# Nanobody substitutions at the interface with RPABC1

The target was RPABC1, a subunit of DNA-directed RNA polymerases I, II, and III.

Target sequence: MDDEAETYKLWRIRKTVLQMCHDRGYLVSQDELDQSLEQFKGVFGDKPSEGKPARSQLIVMVAHNDDPTDTLIVQFPDNPKIGVDPIKGFFKKMQGDAKNARIPHSILVVQIGLTPAARELIGELQNKKFSFEVFLESELLINITEHHLVPKHVILTPEEKQELLNR

Starting nanobody, numbered sequentially along the chain: QVQLQESGGGLVQAGGSLRLSCAASGYTGSAVLNGWYRQAPGKEREFVAAIDRADKTAYADSVKGRFTISRDNAKNTVYLQMNSLKPEDTAVYYCAALYPRGDWGWYWGQGTQVTVSS

In silico complex, binder last:
């Protein structure tokens, strides 16, 4: 495992995520947008094989410039492929449990992808109360210079799929 | 462990002022968002004010122009200046913080009582 290459990759992905958040109207400090690789190493480490960083430490949390209560969380799960249980856990935290302080928008940056069951669960959770997006790491490396071309993970409902097939 | 402790509550006459403080400990970084919520007897907890890392603020309509949220990063303390208080402001006030940690979530203080007499 090449810690130098992995560290560079994680820095690039997080930088792309921060730029994307900024482009969507979220408050991202100039220091975060301009964070150098050396500054990244100083904050997070340069030995990801040893958990420095663990992916979970790369979390991005931002508030919208127009309304600080409109928050977006970007998570970097440690598991390369994400199953149902982590998704349930993330959603529970977004709801704010017994409080009014909920997080309406969530992005997952995944290494390999989702299990079929996790994909279906996210589709069910995509009702009008919450925005839940998924990006592959590879998609974020390709789109570093394109502000809105980062693909969203689209999950068709059974009705939408049937409509497409009927055409 | 992250802990938040409110202070500054009390009894005040309508039209008066109070300044609430929220001291944070157990985390060496800054919160992404700090806020104040309140809960009156028989009601659900409601949003009062929030402040982000760039000092951009948001307020509930019921308190705009009367309440001011601010913070002192050197003291890890967030403030709520409450002016022109009304009996309807009577509630337990809770400070809240959102920290950028792997085990993320809202952290809450224990609350401080504010009672506004008419």
């Amino acid at each position: 495992m090449d810690d130098e290459a992995e560290t560079y990759k994680l820095w690039r992905i997080r930088k792309t995520v921060l730029q994307m958040c900024h482009d969507r109207g979220y408050l991202v400090s100039q220091d975060e947008l301009d964070q150098s690789l050396e500054q990244f190493k100083g904050v997070f480490g340069d030995k990801p094989s040893e958990g420095k960083p663990a992916r979970s430490q790369l979390i991005v949390m931002v508030a919208h410039n127009d309304d600080p209560t409109d928050t977006l969380i970007v998570q970097f799960p440690d598991n390369p492929k994400i199953g149902v249980d982590p998704i349930k856990g993330f959603f529970k935290k977004m709801q704010g449990d017994a409080k009014n302080a909920r997080i309406p928008h969530s992005i997952l940056v995944v290494q390999i992808g989702l299990t079929p069951a996790a994909r279906e669960l996210i589709g069910e959770l995509q009702n009008k109360k919450f925005s839940f997006e998924v990006f592959l790491e590879s998609e974020l490396l390709i789109n570093i210079t394109e502000h809105h071309l980062v693909p969203k993970h689209v999950i068709l409902t059974p009705e939408e799929k049937q409509e497409l097939l009927n055409r | 462990q992250v802990q938040l402790q409110e202070s500054g509550g009390g009894l005040v006459q309508a039209g008066g002022s109070l300044r609430l403080s929220c001291a944070a400990s157990g985390y060496t970084g800054s919160a992404v968002l700090n806020g104040w919520y309140r809960q009156a007897p028989g009601k659900e907890r409601e949003f009062v004010a929030a402040i982000d890392r760039a000092d951009k603020t948001a307020y509930a309509d019921s308190v705009k122009g009367r309440f001011t949220i601010s913070r002192d990063n050197a003291k890890n303390t967030v403030y709520l200046q409450m002016n022109s208080l009304k009996p309807e402001d009577t509630a337990v006030y809770y400070c809240a913080a959102l920290y950028p940690r792997g085990d993320w979530g809202w952290y809450w203080g224990q609350g401080t009582q504010v009672t506004v007499s008419s």

All structures and outcomes below were predicted rather than measured, and real binding may differ.

## CDR3 and CDR2 contacts

The first candidate, W104→D in the nanobody's CDR3, ranked far worse than the starting design. The tryptophan had packed against target I59, M61, I73, Q75, K93, M94 and I103, with a hydrogen bond to Q75 and a backbone hydrogen bond to K93. With aspartate, the model could not place the binder reliably. A short, charged side chain was probably a poor replacement for a broad ring on this largely nonpolar patch.

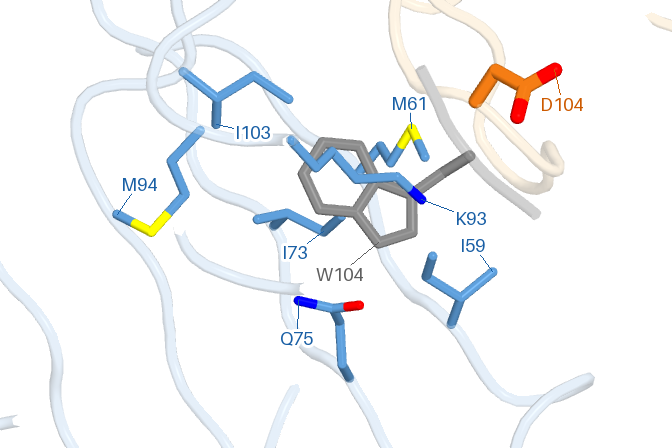
W104→D beside target I59, M61, I73, Q75, K93, M94 and I103, with the old side chain gray, the new one orange and target residues blue. These views use one predicted model apiece and draw its polar contacts as dashes; only those that persist from model to model count as bonds in the text.

A58→V + W106→V was predicted to destabilize the complex greatly. A58 in CDR2 had rested on target P68, while W106 in CDR3 had packed on target A101 and hydrogen-bonded to its backbone. Valine has no side-chain donor for such a bond, and it added bulk at 58. No dependable binding geometry emerged, and either substitution could have been responsible.

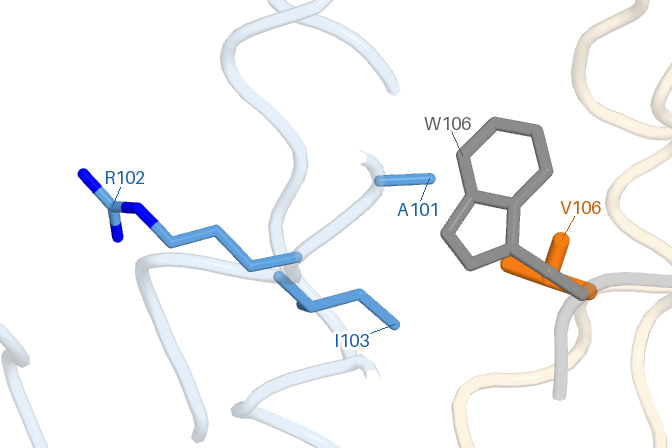
W106→V near target A101, R102 and I103, with the variant laid onto the earlier pose.

A54→T + Y99→A also ranked far below the starting design, leaving the binder's position uncertain. A54 in CDR2 had packed on target L27, whereas Y99 in CDR3 had only grazed target M61. Threonine may have crowded the leucine, or the loop may have tolerated alanine poorly. These modest contacts did not explain so large a loss.

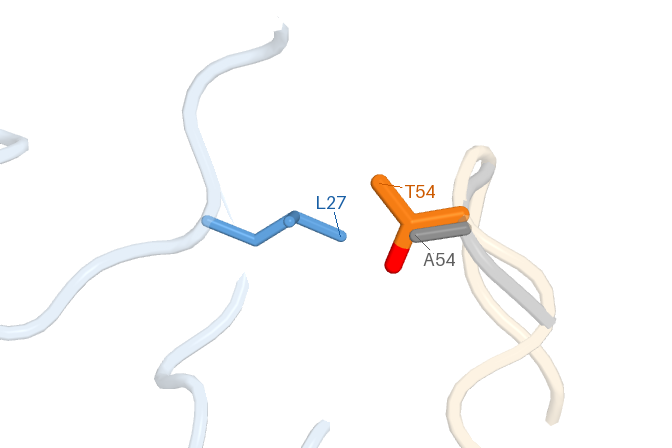
A54→T beside target L27, with the variant superposed on the earlier pose.

For L33→A + A58→R, the prediction was much weaker binding and no well-defined complex. L33 in CDR1 and A58 had both packed on target P68. The pair shortened one nonpolar contact and replaced the other with a long, charged chain. Either could have disturbed packing around the proline.

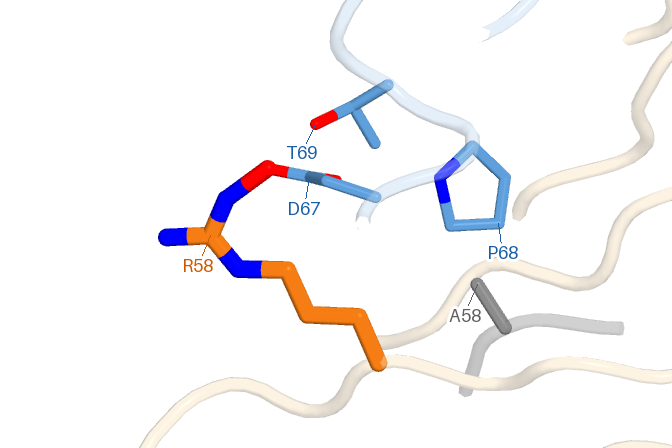
A58→R next to target D67, P68 and T69.

## Position 100 and the surrounding loops

The CDR3 pair P100→Q + D103→R ranked far worse than the current lead, still the starting design. P100 had lightly touched target I59 and M61, and D103 had formed a salt bridge with target K93. Arginine would put a positive charge near that lysine, while glutamine removed proline's restraint on the backbone. The candidate had no reliable placement, and the two effects could not be separated here.

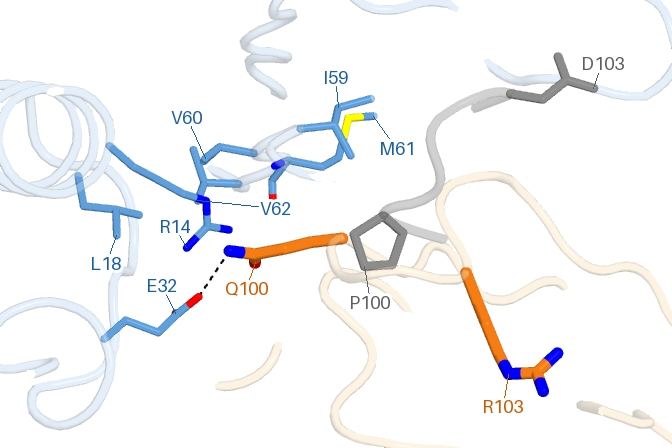
P100→Q + D103→R with target R14, L18, E32, I59, V60, M61 and V62.

A large predicted destabilization followed K56→Q + P100→W. K56 in CDR2 had packed on target N65, and glutamine removed its charge. Tryptophan offered more nonpolar surface than proline for target I59 and M61, but it may have been too bulky or changed the loop's shape. The model could not settle on an arrangement that would show which mattered.

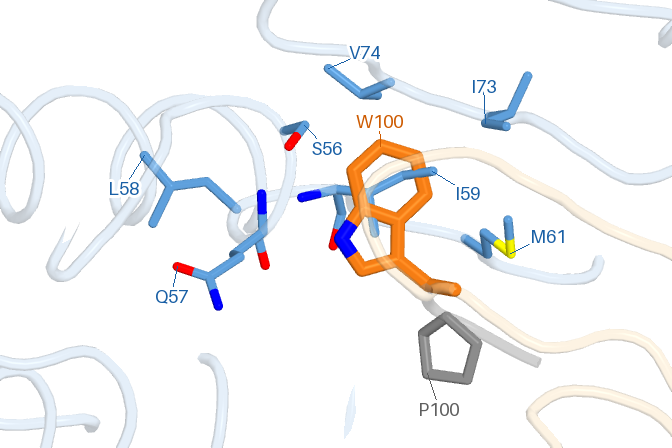
P100→W among target S56, Q57, L58, I59, M61, I73 and V74, with the variant overlaid on the earlier pose.

W104→L + G105→N was predicted to weaken binding sharply, with no trustworthy pose remaining. Leucine kept position 104 nonpolar, but it lacked the indole's reach across target I59, M61, I73 and I103, and its side chain could not hydrogen-bond to target Q75. The neighbouring G105 had made no persistent target contact, so any cost there was probably conformational.

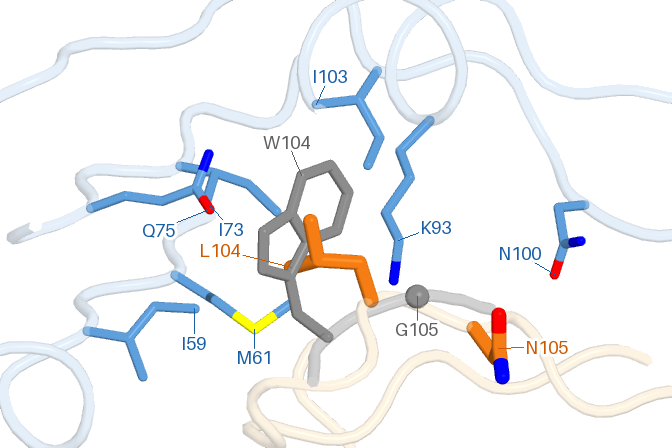
W104→L + G105→N near target I59, M61, I73, Q75, K93, N100 and I103.

Combining R53→F + P100→T gave a much worse ranking and an unresolved interface. R53 in CDR2 had formed a salt bridge with target E32, which phenylalanine could not keep. Threonine also replaced the proline lying near target I59 and M61, so the loss could not be assigned to the salt bridge.

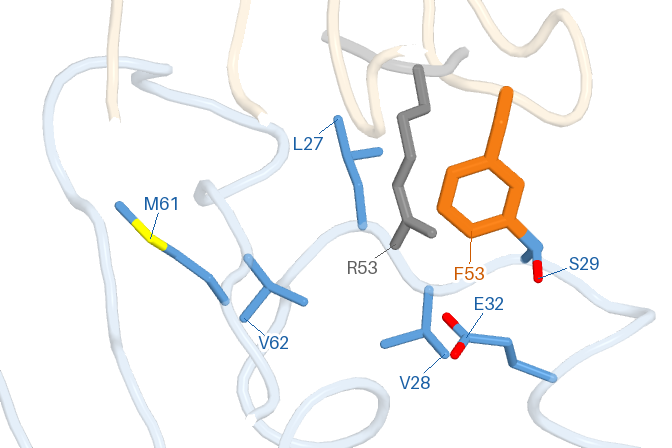
R53→F beside target L27, V28, S29, E32, M61 and V62.

On its own, P100→Q ranked far worse and left the binder without a dependable position. This substitution was therefore enough to produce the kind of loss seen when it accompanied D103→R. Because the proline had made only slight contact with target I59 and M61, its main role may have been to shape CDR3. That reading also fitted the tryptophan and threonine candidates, although both carried another change.

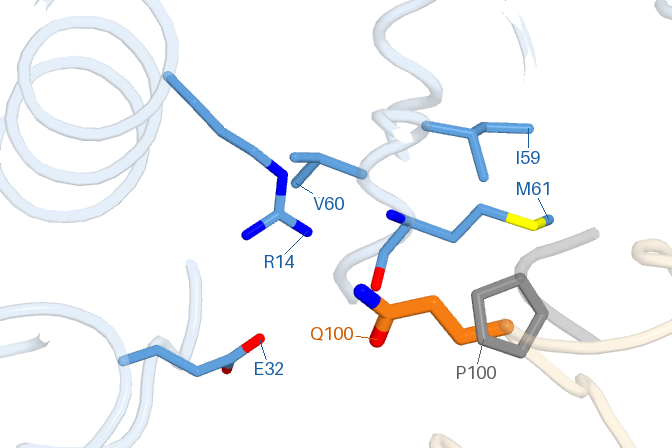
P100→Q with target R14, E32, I59, V60 and M61.

## Position 104, its CDR3 neighbours and CDR1

R53→D + W104→F was predicted to destabilize the complex severely. Aspartate replaced the salt bridge to target E32 with a potential repulsion. Phenylalanine kept an aromatic ring for the patch around target I73, but a smaller one without a hydrogen-bond donor. No convincing complex was obtained, and phenylalanine was not tested separately.

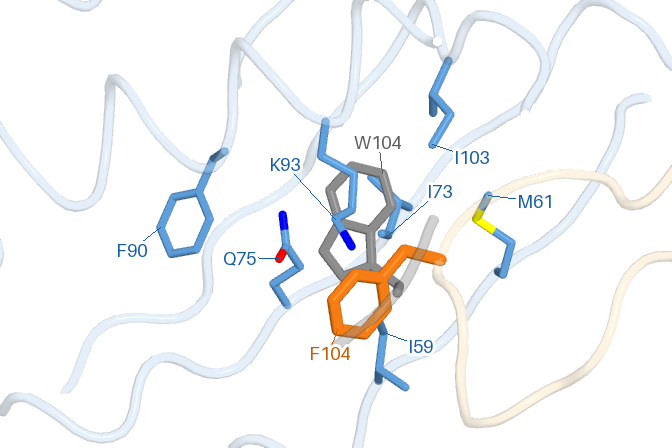
W104→F among target I59, M61, I73, Q75, F90, K93 and I103.

The single substitution G105→A ranked far below the current lead. The glycine had no lasting contact with the target, yet adding a methyl group left the binder's placement uncertain. Glycine allows backbone angles that other residues disfavor, and CDR3 may have needed these to present W104 and W106. The earlier asparagine candidate was consistent with this inference.

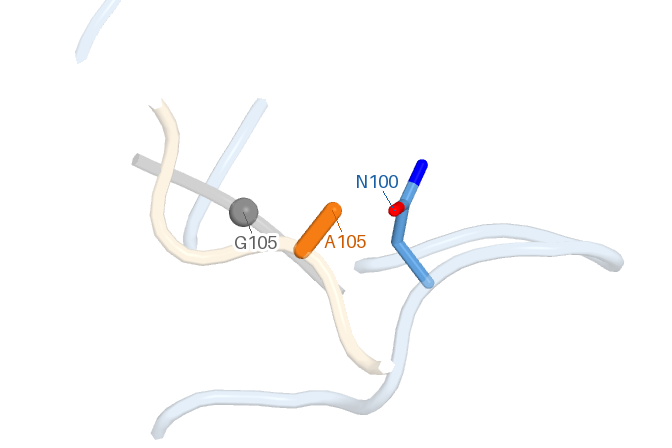
G105→A near target N100.

With V32→M + W104→L, binding was predicted to weaken greatly, and no reliable interface formed. V32 in CDR1 had packed on target M61 and V62, where the longer methionine may have fitted poorly. Leucine again reduced the surface that position 104 offered to the target's nonpolar patch, although neither leucine candidate isolated that effect.

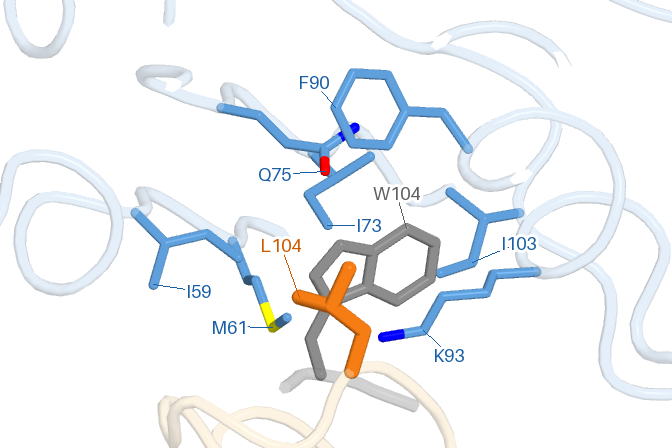
W104→L beside target I59, M61, I73, Q75, F90, K93 and I103, with the variant laid onto the earlier pose.

L33→V + Y99→D ranked far better and became the current lead, with both substitutions carried forward. L33 had packed on target P68, and the shorter valine lightly touched target A63, P68 and T71. D99 grazed target M61, much as the tyrosine had.

Contacts also changed elsewhere. In the binder's framework, Y37 gained packing on target N100 and E44 gained a salt bridge with target K99. Binder A50 came to rest on target P68, while W104 lost its packing on target M94. The smaller side chains may have let the nanobody settle differently, but neither could be credited alone.

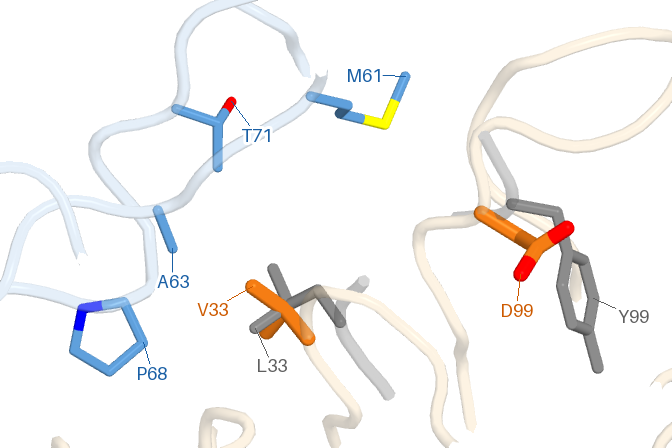
L33→V + Y99→D with target M61, A63, P68 and T71.

Applied to this lead, W104→H was predicted to weaken binding substantially. The tryptophan had packed on target I59, M61, I73, Q75, K93 and I103, with a backbone hydrogen bond to K93. Histidine only brushed target K92, K93 and D97. The salt bridges from binder E44 to target K99 and from binder D103 to target K93 also disappeared. The smaller, more polar ring apparently could not anchor CDR3, in keeping with the other replacements at 104.

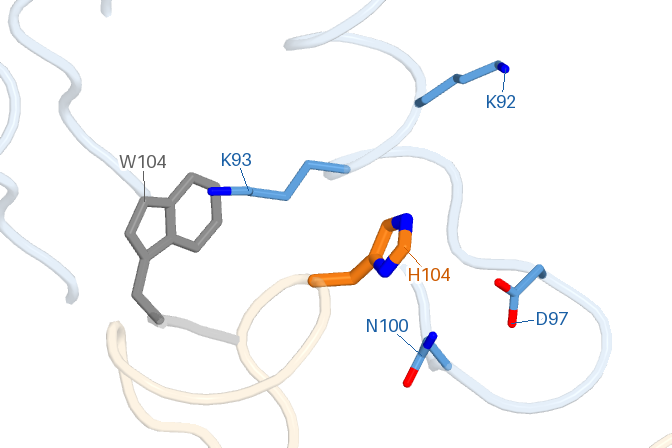
W104→H near target K92, K93, D97 and N100, with the old binder laid onto the new pose.

## CDR2 and the target loop around P68

D52→H was predicted to stabilize the complex and joined L33→V + Y99→D in the current lead. In the preceding lead, the aspartate had packed on target P68. Histidine kept that contact, added packing on target L27, A63 and N65, and hydrogen-bonded to the backbone of target H64 and N65. Its ring probably suited the site by combining a flat packing surface with hydrogen-bonding groups. Removing a negative charge near target D66 and D67 may also have helped. The gain came despite the loss of binder R53's salt bridge with target E32.

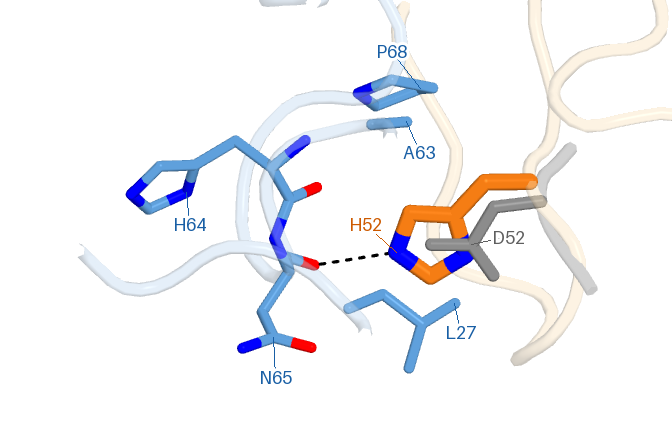
D52→H among target L27, A63, H64, N65 and P68.

A50→Q, also in CDR2, ranked far worse and was not retained. Glutamine packed on target P68, as alanine had, and binder K56 gained packing on target N65. However, binder V33 lost its packing on P68, and H52 lost its hydrogen bonds to the backbone of target H64 and N65. The longer side chain probably held this target loop away from its other partners.

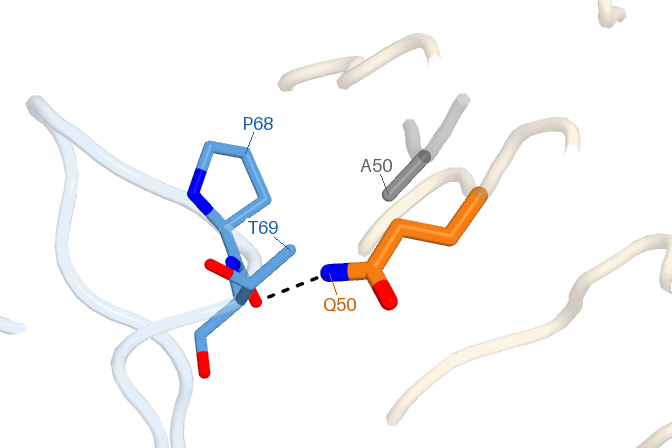
A50→Q beside target P68 and T69.

## The complete interface

The best design carried L33→V + D52→H + Y99→D. It ranked far better than the start, and its interface was predicted with confidence.

Final sequence: QVQLQESGGGLVQAGGSLRLSCAASGYTGSAVVNGWYRQAPGKEREFVAAIHRADKTAYADSVKGRFTISRDNAKNTVYLQMNSLKPEDTAVYYCAALDPRGDWGWYWGQGTQVTVSS

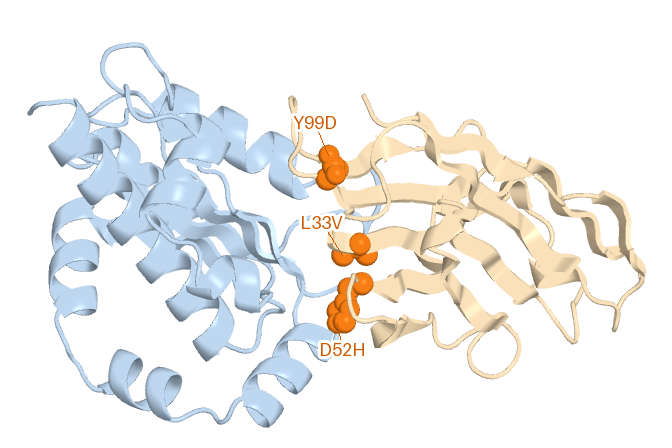
The whole final complex, with the target pale blue, the binder pale orange and side chains differing from the start shown as orange spheres.

The predictions favored a large aromatic anchor, binder W104, against target I59, M61, I73, Q75, K93 and I103. Smaller polar or charged replacements ranked much worse, as did pairs containing leucine or phenylalanine there. They also favored keeping P100 and G105, probably for the shape of CDR3. The best design retained D103 opposite target K93, W106 on target A101, and nonpolar V32 and L98 on target M61, although none of these was varied alone. Framework Y37, R45, F47 and W108 extended the interface toward target A98, N100 and A101.

Around target P68, the predictions favored compact nonpolar side chains, represented by binder V33, A50 and A58, together with H52 to pack on the loop and hydrogen-bond to its backbone. D99 was supported only in combination with V33, and the R53 salt bridge to target E32 appeared dispensable once H52 was present. The changes to avoid, according to the model, were shrinking W104, replacing P100 or G105, and crowding target P68 with a long side chain at binder position 50.